User: The target is a DUF493 domain-containing protein from Flavobacteriaceae.

Target sequence: MLLFCLEMDKKTEEFYIRLKEELSTTSVWPSEYLYKFIVPTSPKKIEEVENAFDNIGAVIQTKQSKNAKYTSVSINVMMESPEHVIEKYIEVSSIEGIISL

Starting nanobody, numbered sequentially like the target: EVQLVESGGGVVQPGGSLRLSCAASGFTFEFNAMHWVRQAPGKGPEWVSSIFAINNATLYADSVKGRFTISRDNSKNTLYLQMNSLRPEDTALYYCARTNKDDDDVDSFLGLGNYSSQGTLVTVSS

Folding the sequences together gives this model.
Amino acid sequence: MLLFCLEMDKKTEEFYIRLKEELSTTSVWPSEYLYKFIVPTSPKKIEEVENAFDNIGAVIQTKQSKNAKYTSVSINVMMESPEHVIEKYIEVSSIEGIISL
Amino acid sequence: EVQLVESGGGVVQPGGSLRLSCAASGFTFEFNAMHWVRQAPGKGPEWVSSIFAINNATLYADSVKGRFTISRDNSKNTLYLQMNSLRPEDTALYYCARTNKDDDDVDSFLGLGNYSSQGTLVTVSS
């Protein structure tokens, strides 16, 4: 059980705090936000990313790298607040090998 | 205006080491994924390595994994590439890049096609 609990390290927490401050000062909310992720190519991992954005009107595009080792997932979605933006980053962070851009 | 300026290239023998630097300005460095791309004489551009904003995750091309280390110093707006165990096939012009957010393919995410600087030349020869 403990091996499956993702614990956000302190550097990552500090990064999200700074990101929240930046988003709060540079945008008016609600606002359209563009997520870009890279995952190792896997139908399961792609589905997990997509499911995190179900039923919120997200426009999702995926594309494989030339050698098919990686898949990019681009998500355009209306977010209610900087906190909502960060909540989604945290939600997908448990996906093995995911990289948030 | 976004500016990326590479330095640290030079001539080195096989097995040697070099450390490349990239000074960045004109954008919020810490919120941007950063990449190294290289172009050998007569070849197209090749992605080398990336470092990402959240948690400083890193990716490497298979050809450099275990020999090269990407790092960043957000307080200095500087990206680094430590290159060890250099080989003649590492000879190239090296560029740093940030992610191109206008495209949704993996190559654009890894900075290919989003560099316009002069680069820094690395020559590995005996």

Expert: Every structure and outcome here is a computed prediction, with no experiment to confirm it.

User: What does F109L do in the nanobody's CDR3 loop?

Expert: It ranks far higher and becomes the working design. Leu109 keeps phenylalanine's contacts with target Lys36 and Leu101 and adds Ile38, while binder Lys101 also reaches target Leu101. The smaller aliphatic side chain probably fits this surface better.

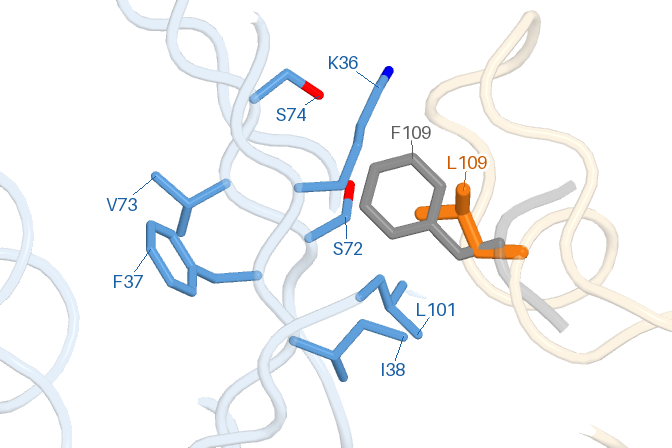
F109L, with the old side chain gray, the new one orange and target residues, including Lys36, Ile38 and Leu101, blue. Throughout, dashed lines are the polar contacts of just the one model drawn; a bond that most other predictions lack is treated as absent in the text.

User: And V106Q, in the same loop?

Expert: The modelled interaction gets much weaker. Valine rests against target Ser65, Tyr70, Thr71 and Ser72, whereas glutamine finds no lasting partner. Binder Asp104 also loses its backbone hydrogen bond to target Ser72.

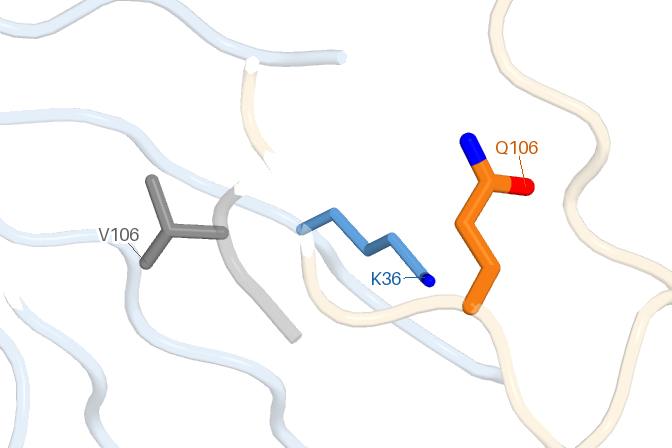
V106Q, with the old binder overlaid on the new pose and target Lys36 drawn.

User: How does E30V+F31K in CDR1 fare?

Expert: It ranks far lower. Val30 still touches target Arg18 but cannot keep glutamate's salt bridge. Phe31 lies against Phe15, Arg18, Leu19 and Glu22 on a target helix, while Lys31 only grazes Glu22. Either loss could be responsible.

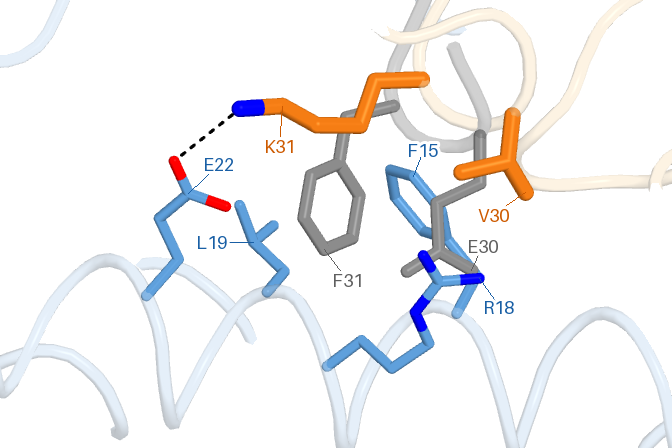
E30V+F31K beside target Phe15, Arg18, Leu19 and Glu22.

User: What about K101R in CDR3?

Expert: The modelled interface improves, making this the working design. Like lysine, arginine contacts target Lys36 and hydrogen-bonds to the backbone of target Leu101. It gives up packing against that leucine but adds a bond to the target's Leu34 backbone, suggesting that its guanidinium group usefully bridges the two sites.

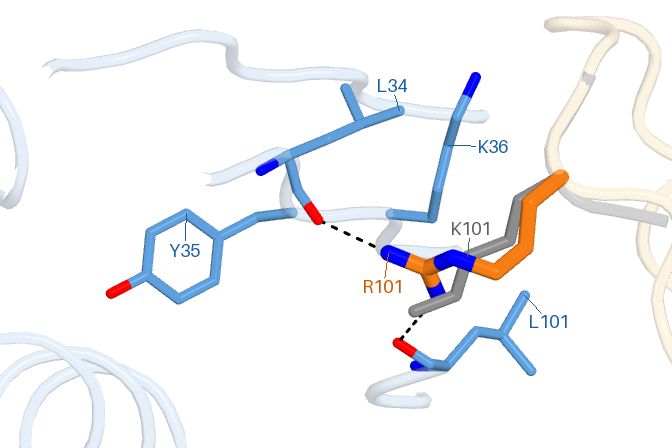
K101R with target Leu34, Tyr35, Lys36 and Leu101.

User: What happens with L109H?

Expert: It is predicted to destabilize the complex substantially. Histidine keeps target Ile38 and Leu101 but trades Lys36 for Ser72, and binder Asp105 loses a salt bridge to target Lys63. A polar ring seems poorly suited to this largely nonpolar patch.

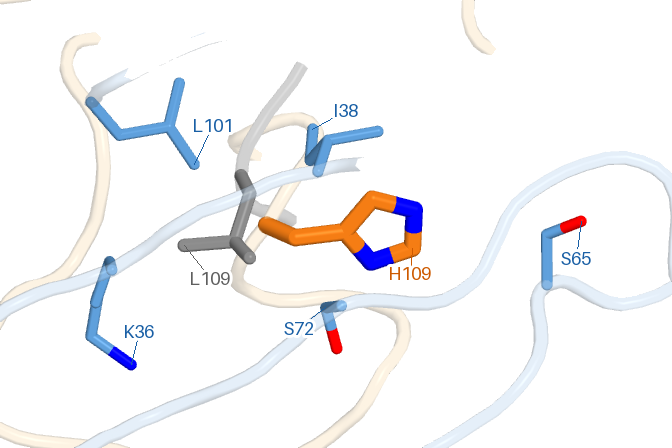
L109H among target Lys36, Ile38, Ser72 and Leu101.

User: And A57P+D103S, spanning CDR2 and CDR3?

Expert: The modelled interaction gets stronger, and both mutations join the working design. Pro57 meets target Ile99, where alanine has no consistent contact, and Ser103 preserves aspartate's backbone hydrogen bond to target Lys36. Elsewhere, binder Thr28 gains a hydrogen bond to target Glu22. Neither mutation is assessed alone, so the credit stays unassigned.

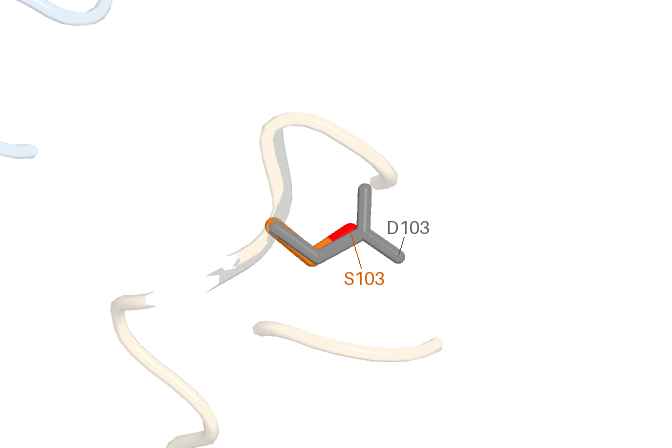
D103S, with no target residue near enough to be drawn.

User: What does F31Y do?

Expert: The modelled interface deteriorates sharply. Tyrosine keeps target Phe15, Leu19 and Glu22, but hydrogen-bonds to the Arg18 backbone instead of packing against that residue. Binder Thr28, Asp104 and Leu109 each lose a contact, so accommodating the hydroxyl may disturb the wider fit, despite some gains elsewhere.

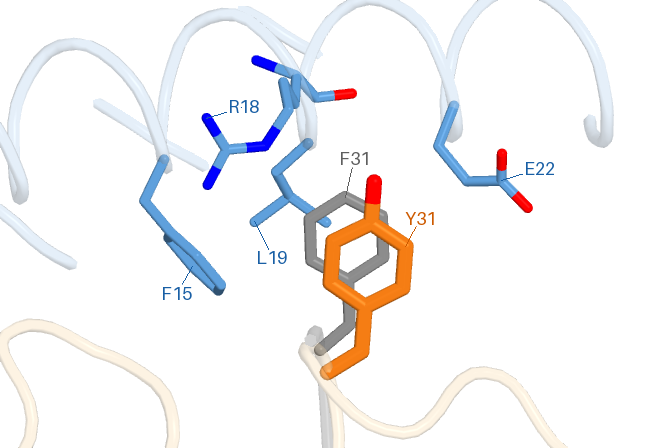
F31Y beside target Phe15, Arg18, Leu19 and Glu22.

User: How about L109F+L110V?

Expert: This variant ranks lower. Of leucine's target partners Lys36, Ile38 and Leu101, Phe109 retains only Ile38, while shortening binder Leu110 removes its own contact with Ile38. That agrees with the earlier preference for leucine at 109, though Val110 may contribute.

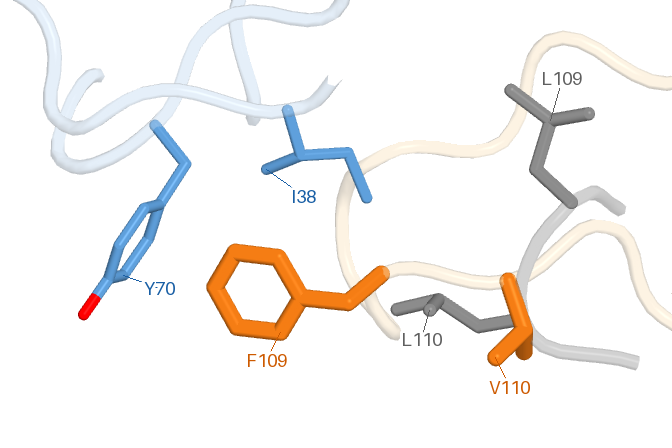
L109F+L110V near target Ile38 and Tyr70, with the old binder overlaid on the new pose.

User: What comes of D104H+V106R?

Expert: The modelled interaction weakens. Binder Asp104 makes a salt bridge to target Lys36 and hydrogen bonds to Ser72 and Ser74, while Val106 sits against target Ser65 and Ser72. Neither replacement holds a contact, and the binder shifts position.

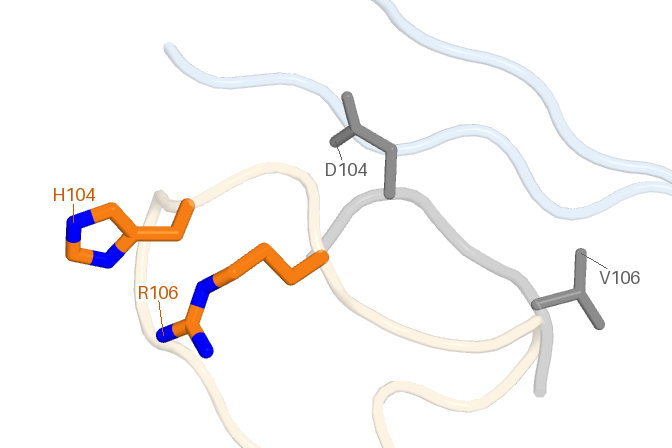
D104H+V106R, with the old binder overlaid on the new pose and no target residue close enough to draw.

User: And V106P?

Expert: It is predicted to destabilize the complex. Proline keeps valine's target partners Ser65 and Ser72 and adds Lys63, Gln64 and Thr71, so the contacts do not explain the result. Its ring may constrain the loop unfavorably.

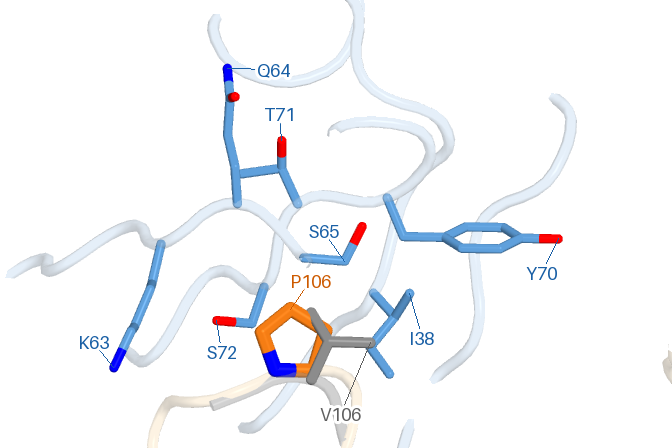
V106P with target Lys63, Gln64, Ser65, Thr71 and Ser72.

User: What about T28V+I54V, in CDR1 and CDR2?

Expert: The ranking is essentially unchanged, and the working design stays. Val28 loses threonine's hydrogen bond to target Glu22. Val54 keeps target Phe15 and Tyr16 but no longer reaches Tyr89. A regained salt bridge between binder Asp105 and target Lys63 may compensate.

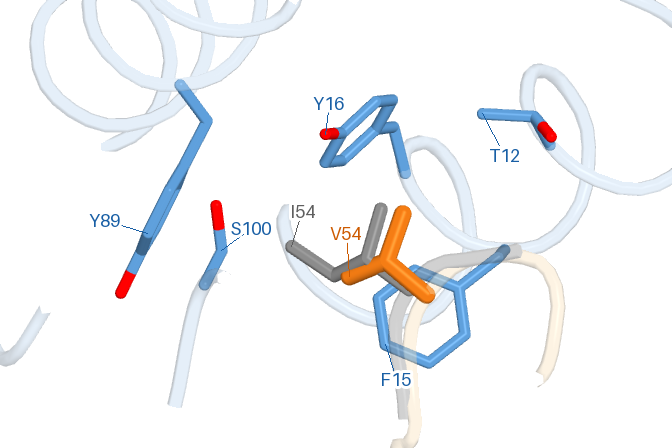
I54V near target Phe15, Tyr16 and Tyr89.

User: How does N55E+L109V compare?

Expert: The modelled interface deteriorates. In CDR2, Glu55 touches target Thr12 without asparagine's hydrogen bond. Val109 keeps target Ile38 and Leu101 but loses Lys36, perhaps because it is too short. The two effects cannot be separated.

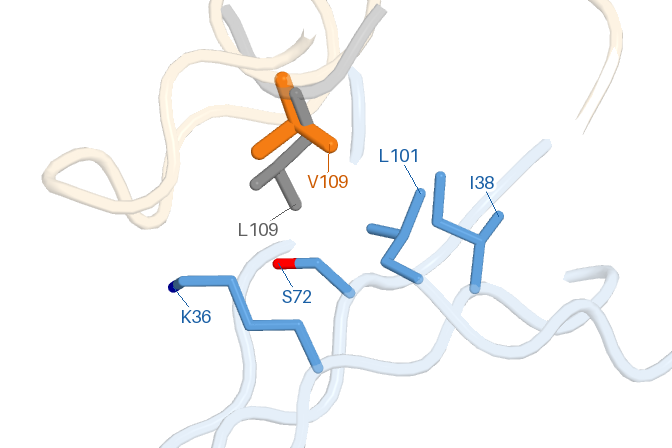
L109V among target Lys36, Ile38, Ser72 and Leu101.

User: What does R101G do?

Expert: It ranks lower. Arginine's hydrogen bonds to target Leu34, Lys36 and Leu101 disappear, leaving glycine just brushing Leu34 and Lys36. This supports the idea that a long hydrogen-bond donor anchors this part of CDR3.

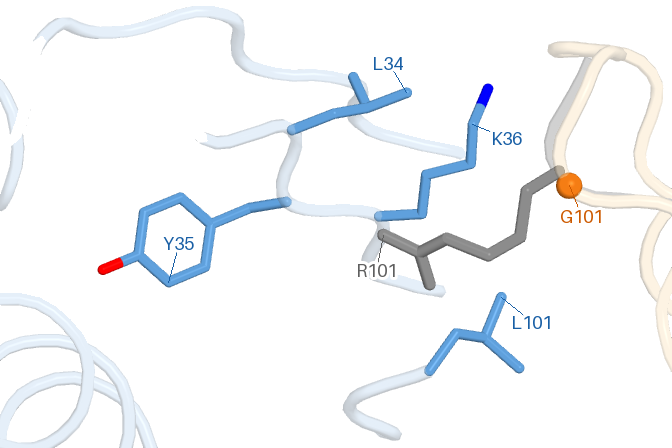
R101G with target Leu34, Tyr35, Lys36 and Leu101.

User: And N55G+V106P?

Expert: Together they weaken the modelled interaction. Gly55 gives up asparagine's hydrogen bond and packing with target Thr12, while Pro106 again spreads onto target Lys63, Gln64 and Thr71. Since V106P alone also ranks lower, the cost of N55G is unclear.

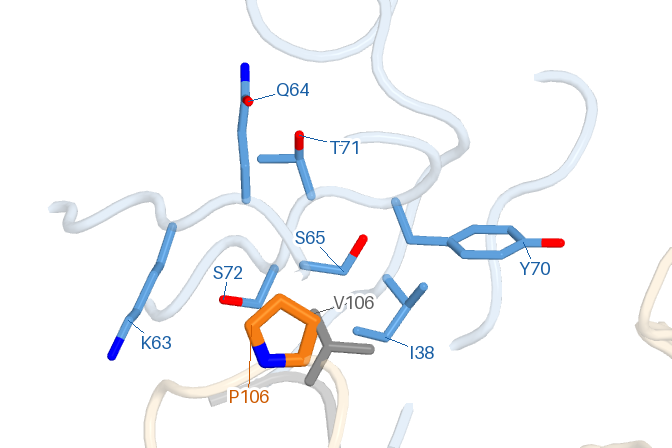
V106P beside target Lys63, Gln64, Ser65, Thr71 and Ser72.

User: What happens with T99L, near the start of CDR3?

Expert: It ranks far lower. Leucine packs against target Leu101, which threonine only skims, but binder Thr28, Asn55 and Leu109 lose contacts with target Glu22, Thr12 and Lys36, respectively. Other contacts form, so the cause is uncertain, although extra bulk may alter how the loops sit.

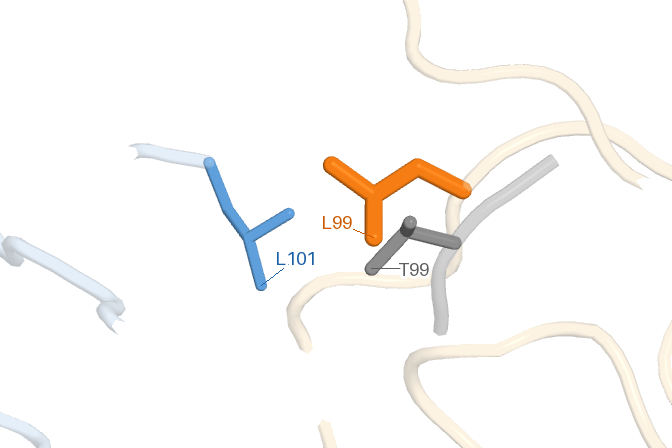
T99L next to target Leu101.

User: And V106D?

Expert: It is predicted to destabilize the complex greatly. Valine's packing against target Ser65 and Ser72 gives way to a backbone hydrogen bond with Lys63. The pose moves, and binder Arg101, Ser103 and Asp104 all lose bonds to target Lys36. A charged group probably cannot settle where valine sits.

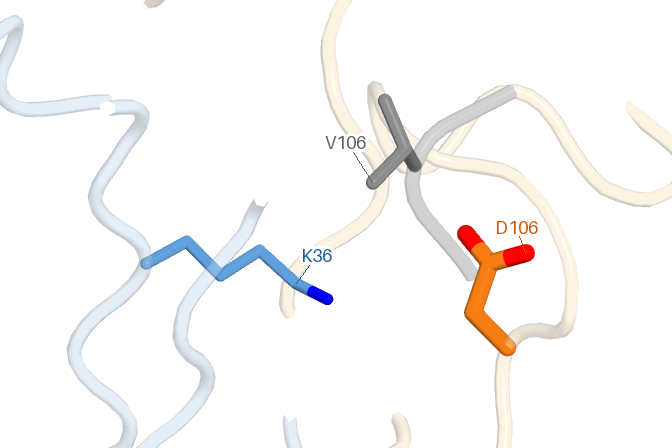
V106D, with the old binder overlaid on the new pose and target Lys36 drawn.

User: Which design ranks highest overall?

Expert: The working design carrying A57P+K101R+D103S+F109L, which ranks far above the start and has a confidently predicted interface.

Its sequence: EVQLVESGGGVVQPGGSLRLSCAASGFTFEFNAMHWVRQAPGKGPEWVSSIFAINNPTLYADSVKGRFTISRDNSKNTLYLQMNSLRPEDTALYYCARTNRDSDDVDSLLGLGNYSSQGTLVTVSS

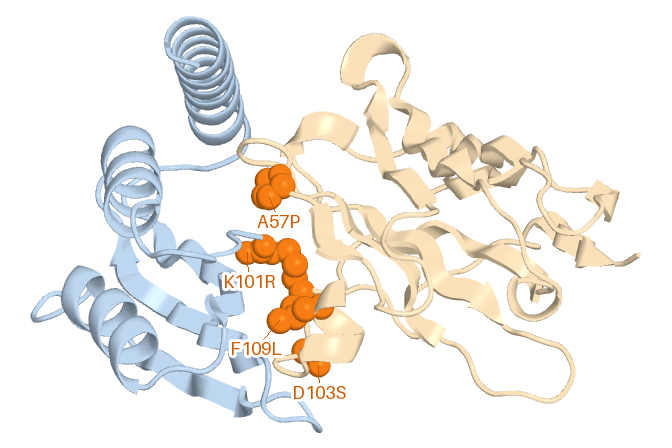
The whole final complex, with the target pale blue, the binder pale orange and side chains that differ from the start as orange spheres.

User: What does this target want from a binder?

Expert: Against the target helix bearing Phe15 and Arg18, the predictions favor nonpolar packing from binder Phe31, Ala53 and Ile54, with a salt bridge from Glu30. Binder Phe52 and Pro57 cover target Ile99, and binder positions 28 and 54 appear to tolerate valine together.

Along the target's strands, they favor arginine at binder 101 for hydrogen bonds to the target backbone, compact nonpolar valine at 106, and leucine at 109 against target Lys36, Ile38 and Leu101. Binder Asp104 adds a salt bridge and hydrogen bonds, and Leu110 adds packing, though neither contribution is isolated.

On the binder, the predictions argue against a hydroxyl on the ring at 31, leucine's bulk at 99, removing the side chain at 101, polar residues or proline at 106, and aromatic rings at 109.